The target is a DUF4913 domain-containing protein from Streptantibioticus.

Target sequence: MEPAESVETVYPDLPTWVEEHLAKLVQRRLGGSLTWCTQWYRHAEAVSRLNAMWQEWEAAVAEATMSNWWLYHCDPHLNVLMSKDAGPFMACKPGDHRTLEPLPVAESDARLWLGSAFSNPAGD

Starting nanobody, numbered sequentially along the chain: EVQLVESGGGLVQAGESLRLSCAASGSLSKVLLWGWYRQPPGKQREGVAAIYEFGGTRYAESVKGRFAISKANAKNTVYLQMNSLRPEDTAVYYCKVIVLGRRYWGQGTQVTVSS

Co-folded model of the target and the binder:
């Protein structure tokens, strides 16, 4: 384990941080309005949100800003992830992982899109 | 302000065991990670073992099954039990501690394993 870039992080990868830190840190009653999926890594939204939480956690360790991590990164993402009513884990059951359908989209009219930043005025 | 002091190194024969200790002096906030690293002669420093705040451990593949990391939180001390030592384990061993806002390294202790 000698990667130059990983020498800066406490945990080597997202699964290790989730398993050895987050899951042991967060002790909340499941059921009712809250849920979790033991196979969280099979949910693309969960992986993206948890990875953002992990990266910000690592920054908070380095900067001693852990309260900001809870308030601005952990709570908002966990509130979404753990919502049984609306979160990515809502269809999962014990031992039965279920992936929700992707957002439906229709083909857009390409003429509606400008080059830079979707709203770049001519000449800027 | 915090200093890490490694101890327990020395010269041993292949197949023997050593136990390294690393104790923190001074006031240390909650430790997020204790780590052991080593630098073999002529090589770059490499990770050996880590123990995390909640007790999970990780090991380099070359030492799995032979080395065991443990900690004593009340003593601000981490240990590395090194069994079945091999000549390729010869290195200076360093302790690392990560707390909120700070990272500390020890000065190192020499381990030499003769065949």
């Amino acid at each position: 384990m000698e990667p130059a870039e990983s020498v800066e992080t406490v945990y080597p990868d997202l699964p290790t941080w989730v398993e050895e830190h987050l899951a042991k840190l967060v002790q909340r009653r499941l059921g009712g309005s809250l849920t979790w999926c033991t196979q969280w890594y099979r949910h693309a939204e969960a992986v993206s949100r948890l990875n953002a939480m992990w990266q910000e956690w690592e920054a908070a360790v380095a900067e001693a800003t852990m309260s900001n991590w809870w308030l601005y990164h952990c709570d908002p993402h966990l509130n979404v992830l753990m919502s049984k009513d609306a979160g990515p884990f809502m269809a999962c059951k014990p031992g039965d992982h279920r992936t929700l359908e992707p957002l439906p989209v229709a083909e857009s009219d390409a003429r509606l899109w400008l080059g830079s930043a979707f709203s770049n005025p001519a000449g800027d | 302000e915090v200093q890490l002091v490694e101890s327990g190194g020395g010269l041993v024969q292949a197949g023997e065991s050593l136990r390294l200790s690393c104790a923190a002096s001074g006031s240390l906030s909650k430790v997020l990670l204790w780590g052991w690293y080593r630098q073999p002669p002529g090589k770059q420093r490499e990770g050996v073992a880590a123990i995390y705040e909640f007790g999970g451990t990780r090991y380099a593949e070359s030492v799995k099954g032979r080395f065991a990391i443990s900690k004593a939180n009340a003593k601000n001390t981490v240990y590395l039990q090194m069994n079945s030592l091999r000549p390729e384990d010869t290195a200076v061993y360093y302790c690392k501690v990560i707390v909120l806002g700070r990272r500390y390294w020890g000065q190192g202790t020499q381990v030499t394993v003769s065949s």

All structures and binding outcomes here are predictions from modelled interfaces, not measurements.

## Variant 1: Y52→V

The binder's Y52, in CDR2, lay against V10 and Y11 in a target loop. The Y52→V variant was predicted to perform far worse than the incumbent, at this point the starting design. It could not be placed reliably on the target. Valine probably lacked the reach and flat surface with which tyrosine covered the loop.

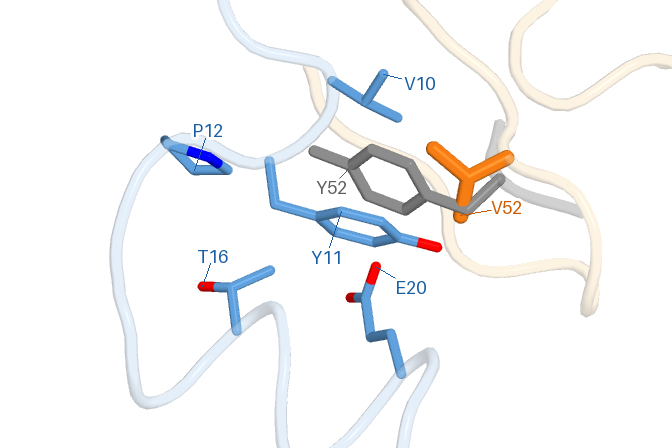
Y52→V beside target V10, Y11, P12, T16 and E20, with the old side chain gray, the new one orange and target residues blue. Here and below, any dashes link polar atoms that lie close in one sampled model; the text counts only contacts that most of the models share.

## Variant 2: L33→A and G56→S

L33 in CDR1 rested on target V10, while G56 in CDR2 only grazed the target's helical E20 and K24. The variant's computed binding underperformed the incumbent's. S56 gained packing and a hydrogen bond with target E20, but A33 nearly lost touch with V10. The lost cover may have outweighed the new bond, though neither swap was tested alone.

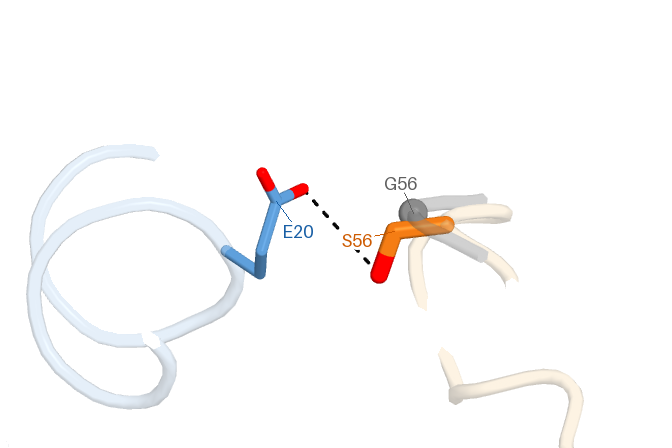
G56→S beside target E20.

## Variant 3: L32→W

L32 in CDR1 made a hydrophobic contact with V61 on a target helix. The predicted consequence of L32→W was weakened binding. No dependable bound arrangement emerged, so the cause was uncertain, but the rigid indole may have been hard to fit among its neighbours.

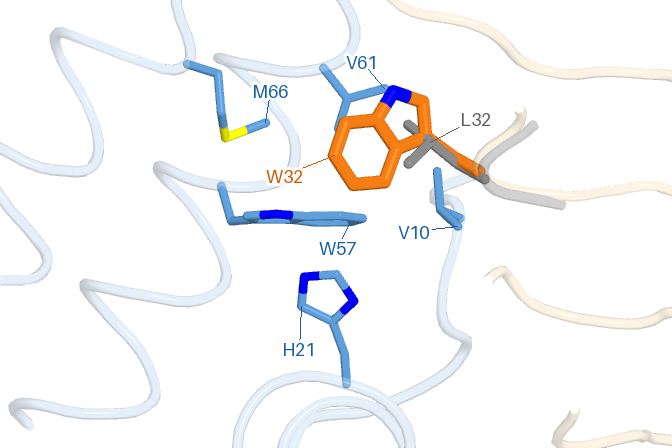
L32→W with target V10, H21, W57, V61 and M66.

## Variant 4: R58→A and G101→L

R58 in CDR2 lay on target P12 and hydrogen-bonded to T16. G101 in CDR3 formed a backbone-to-backbone hydrogen bond with target V61. Modelled binding showed a loss relative to the incumbent, and the binder's position was uncertain. Alanine could not supply arginine's reach or polar tip, and leucine may have resisted a backbone shape that glycine allowed. Either could have been responsible.

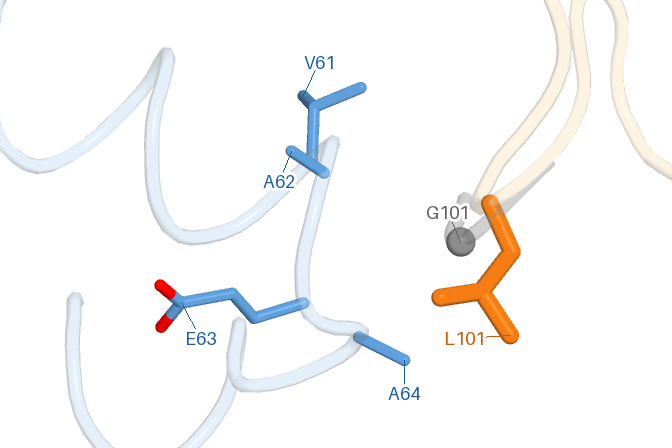
G101→L near target V61, A62, E63 and A64.

## Variant 5: Y52→D and R103→K

Y52 covered target V10 and Y11, and R103 in CDR3 hydrogen-bonded to the backbone of target E8. This variant was predicted to perform far worse than the incumbent, and it yielded no trustworthy complex. A short, charged aspartate was probably a poor substitute for a ring on that nonpolar patch. Lysine kept arginine's charge but not its geometry, and its share of the loss was unknown.

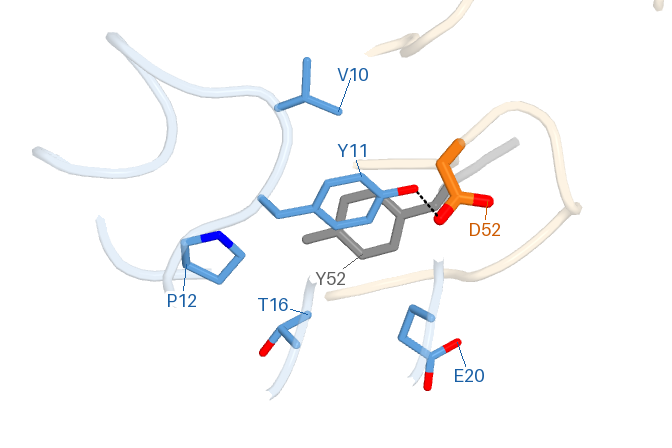
Y52→D with target V10, Y11, P12, T16 and E20.

## Variant 6: Y52→I

This swap put a branched aliphatic side chain in place of the binder's ring on target V10 and Y11. Predicted binding fell far short of the incumbent's, with no credible placement. Taken with the valine result, this suggested that hydrophobicity alone was insufficient and that shape mattered.

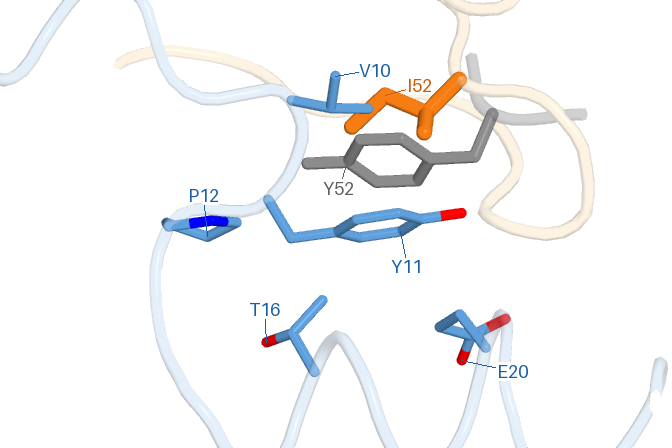
Y52→I with target V10, Y11, P12, T16 and E20.

## Variant 7: F54→T and G56→L

F54 in CDR2 sat against the target's helical H21, K24 and L25, and nearby G56 brushed E20 and K24. The computed consequence was greatly weakened binding. The model did not settle on a reliable complex. Losing the phenyl ring was a plausible cause, although leucine could also have crowded the helix.

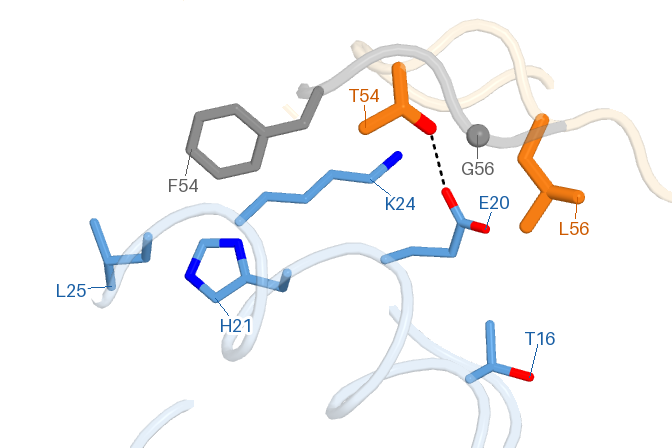
F54→T and G56→L with target T16, E20, H21, K24 and L25.

## Variant 8: Y52→K

A long, flexible, positive side chain replaced the binder's tyrosine on target V10 and Y11. The predicted result was a large loss relative to the incumbent, again without a dependable fit. Lysine had length, but presumably could not reproduce the broad face of the ring.

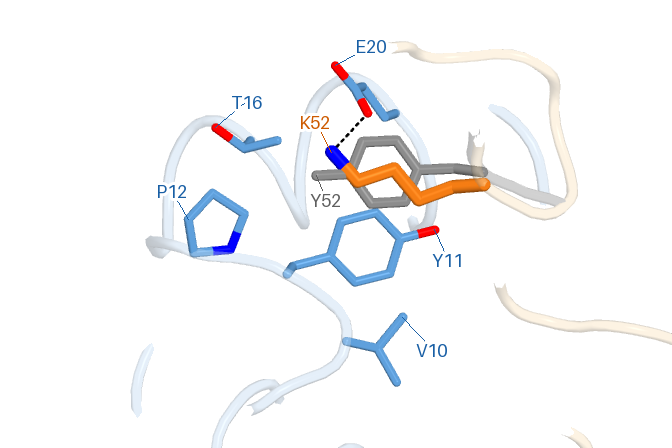
Y52→K with target V10, Y11, P12, T16 and E20.

## Variant 9: L32→K and L33→K

These adjacent CDR1 leucines touched target V61 and V10, respectively. The variant was predicted to perform better than the incumbent and replaced it, so both lysines were carried forward.

K33 formed a salt bridge with target E8 and a hydrogen bond to the V10 backbone while still lying against V10. K32 only skimmed target V10, W57 and V61. Lysine likely suited position 33 because its hydrocarbon stem preserved the packing while its amine reached the acidic loop. The contacts pointed to K33, but the paired swaps left the credit unresolved.

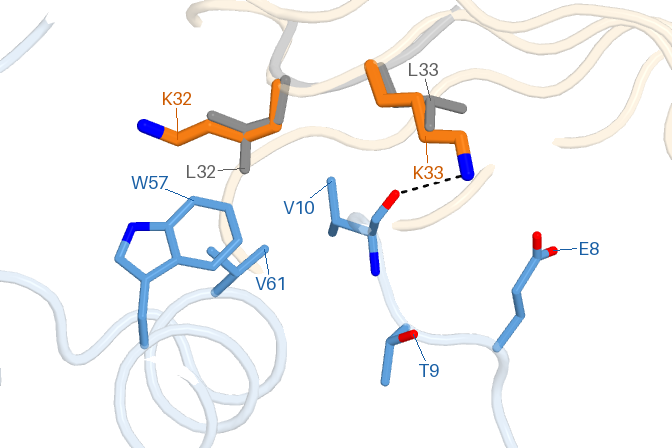
L32→K and L33→K with target E8, T9, V10, W57 and V61.

## Variant 10: V99→T

V99 in CDR3 made only marginal contact with target V61. The V99→T variant's modelled binding outperformed the incumbent's, and it became the new incumbent, carrying K32, K33 and T99. Threonine, similar in shape but more polar, touched V61 just as lightly. The contacts at this position did not explain the gain.

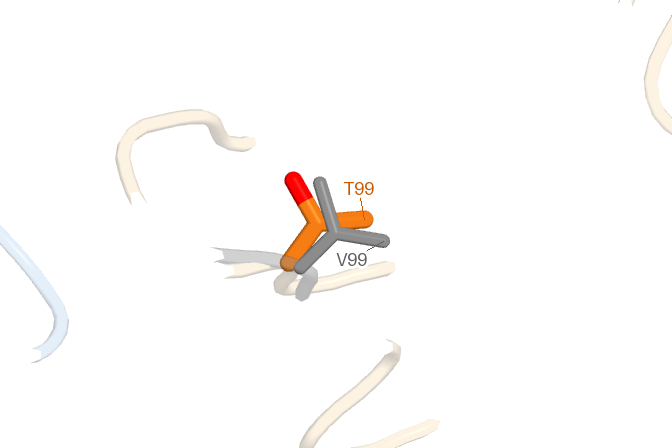
V99→T, with no target residue close enough to be drawn.

## Variant 11: F54→A

This swap cut the binder's ring on target H21, K24 and L25 back to a methyl group. The predicted consequence was much weaker binding than the incumbent's. A54 merely grazed target E20 and K24. As a lone swap, it showed that F54 mattered in the model, probably by covering histidine, leucine and the lysine stem at once.

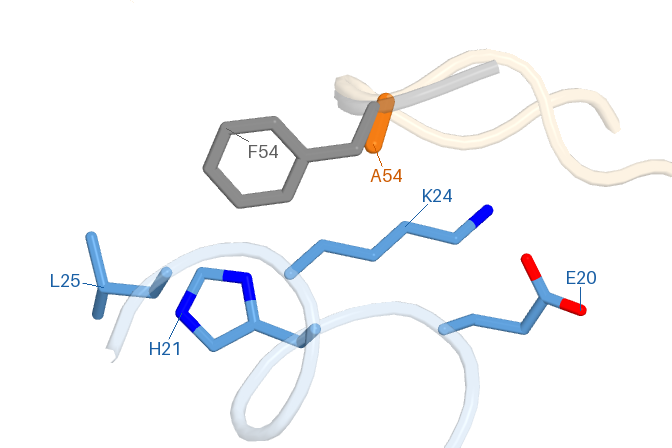
F54→A with target E20, H21, K24 and L25.

## Variant 12: G56→A and R103→S

The binder's G56 lay at the edge of target E20 and K24. In the incumbent, R103 rested on target V7 as well as bonding to the E8 backbone. Computed binding showed a loss relative to the incumbent.

A56 leaned on target E20, but S103 made no lasting contact. A salt bridge that the incumbent's R58 made with target D13 also disappeared. Serine was probably too short to hold the loop, though the two swaps were not separated.

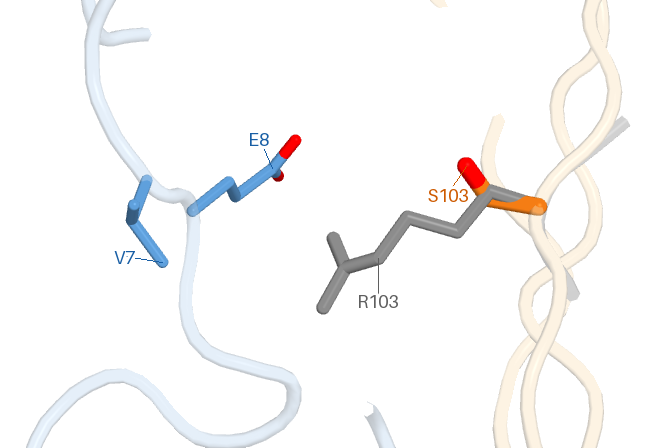
R103→S beside target V7 and E8.

## Variant 13: K32→W and Y52→D

In the incumbent, K32 lay against target V10 and V61, and Y52 against V10 and Y11. The variant was predicted to perform far worse, and its bound position could not be established. W32 and D52 had each appeared in an earlier losing variant, and the presence of K33 and T99 did not rescue the pair.

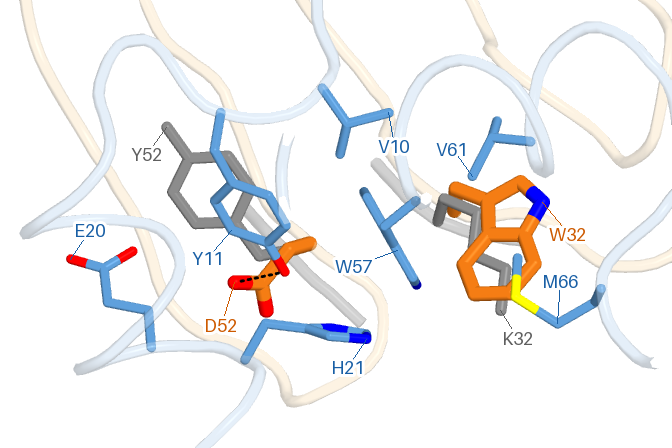
K32→W and Y52→D with target V10, Y11, E20, H21, W57, V61 and M66.

## Variant 14: L100→F

L100 in CDR3 nestled against the target's hydrophobic V61, A64 and M66. The variant's predicted binding underperformed the incumbent's by a wide margin. F100 touched the same residues, but over in CDR2, R58 lost both its packing on target P12 and its salt bridge with D13. The larger ring may have shifted how the whole binder sat.

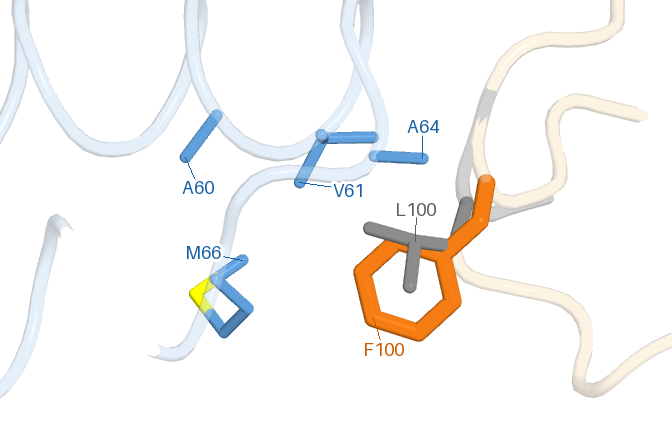
L100→F with target A60, V61, A64 and M66.

## Variant 15: K32→W and Y52→W

Tryptophans replaced the binder's K32, on target V10 and V61, and Y52, on V10 and Y11. The predicted consequence was weakened binding relative to the incumbent.

W32 spread across target V10, H21, W57, V61 and M66. W52 kept V10 and Y11, added P12, T16 and E20, and hydrogen-bonded to the V10 backbone. However, the binder's L100 lost its packing on V61 and M66, suggesting that W32 competed for the same surface. The loss was milder than with the other swaps at 52, consistent with a preference for an aromatic ring, but W52 was never tested alone.

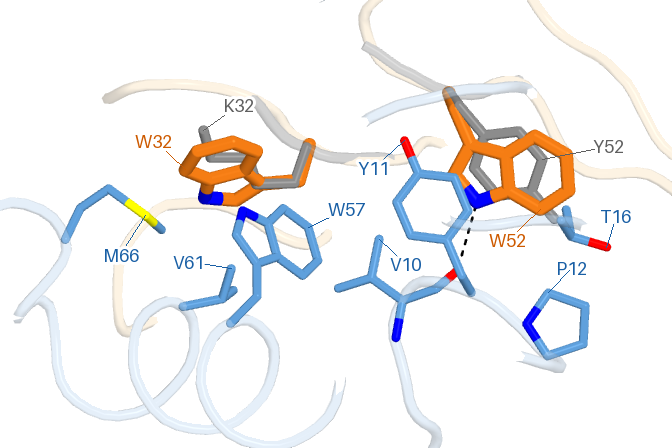
K32→W and Y52→W with target V10, Y11, P12, T16, W57, V61 and M66.

## Variant 16: F54→T and L100→Y

The binder's F54 covered target H21, K24 and L25, while L100 covered V61, A64 and M66. Modelled binding showed a large loss relative to the incumbent.

T54 retained H21 and K24 and hydrogen-bonded to the backbone of target E20, but no longer packed against L25. Y100 kept V61 and A64 but lost M66. Both swaps may have hurt, since shrinking 54 and enlarging 100 had each been costly alone.

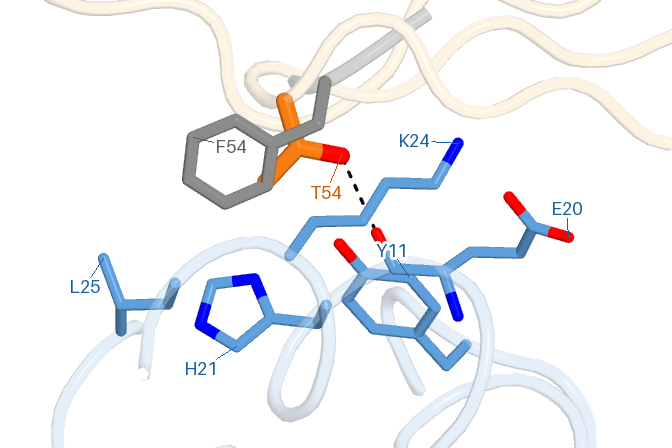
F54→T with target Y11, E20, H21, K24 and L25.

## The final design

The best design was variant 10, carrying L32→K, L33→K and V99→T. It was predicted to bind far better than the start, with moderate confidence in the modelled interface.

Final sequence: EVQLVESGGGLVQAGESLRLSCAASGSLSKVKKWGWYRQPPGKQREGVAAIYEFGGTRYAESVKGRFAISKANAKNTVYLQMNSLRPEDTAVYYCKVITLGRRYWGQGTQVTVSS

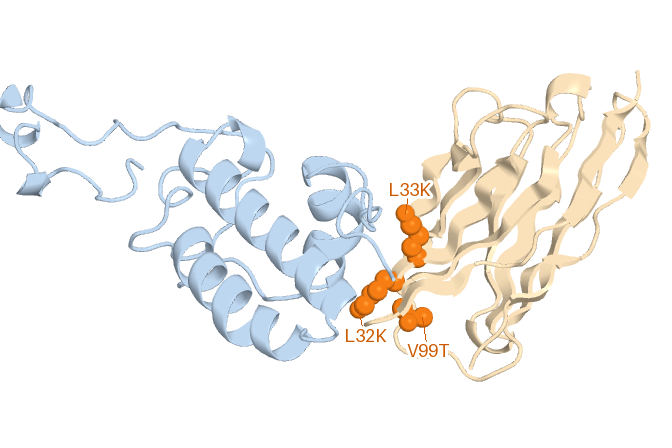
The final complex, with the target pale blue, the binder pale orange and side chains that differ from the start as orange spheres.

## What the target wants

The predictions favored positive and hydrogen-bonding groups along the target's V7–D13 loop. In the final model, the binder's K33 and K96 formed salt bridges with target E8, framework Y37 hydrogen-bonded to it, and R103 held its backbone. R58 engaged target P12, D13 and T16. K96 and Y37 were never varied, so their importance was inferred from the structure alone.

The predictions also favored closely fitted packing: tyrosine at binder position 52 on target V10 and Y11, phenylalanine at 54 on H21, K24 and L25, and leucine at 100 on V61, A64 and M66. The binder's K32 and I98 added cover on V10, and G101 bonded to the V61 backbone. T99 was favored without a clear structural reason.

The changes to avoid, on these predictions, were non-aromatic residues at 52, small ones at 54, aromatic rings at 100 and tryptophan at 32. Replacing R58, R103, G56 or G101 also went with losses, though only in paired swaps. Added contact did not ensure better predicted binding, particularly when existing contacts were lost elsewhere.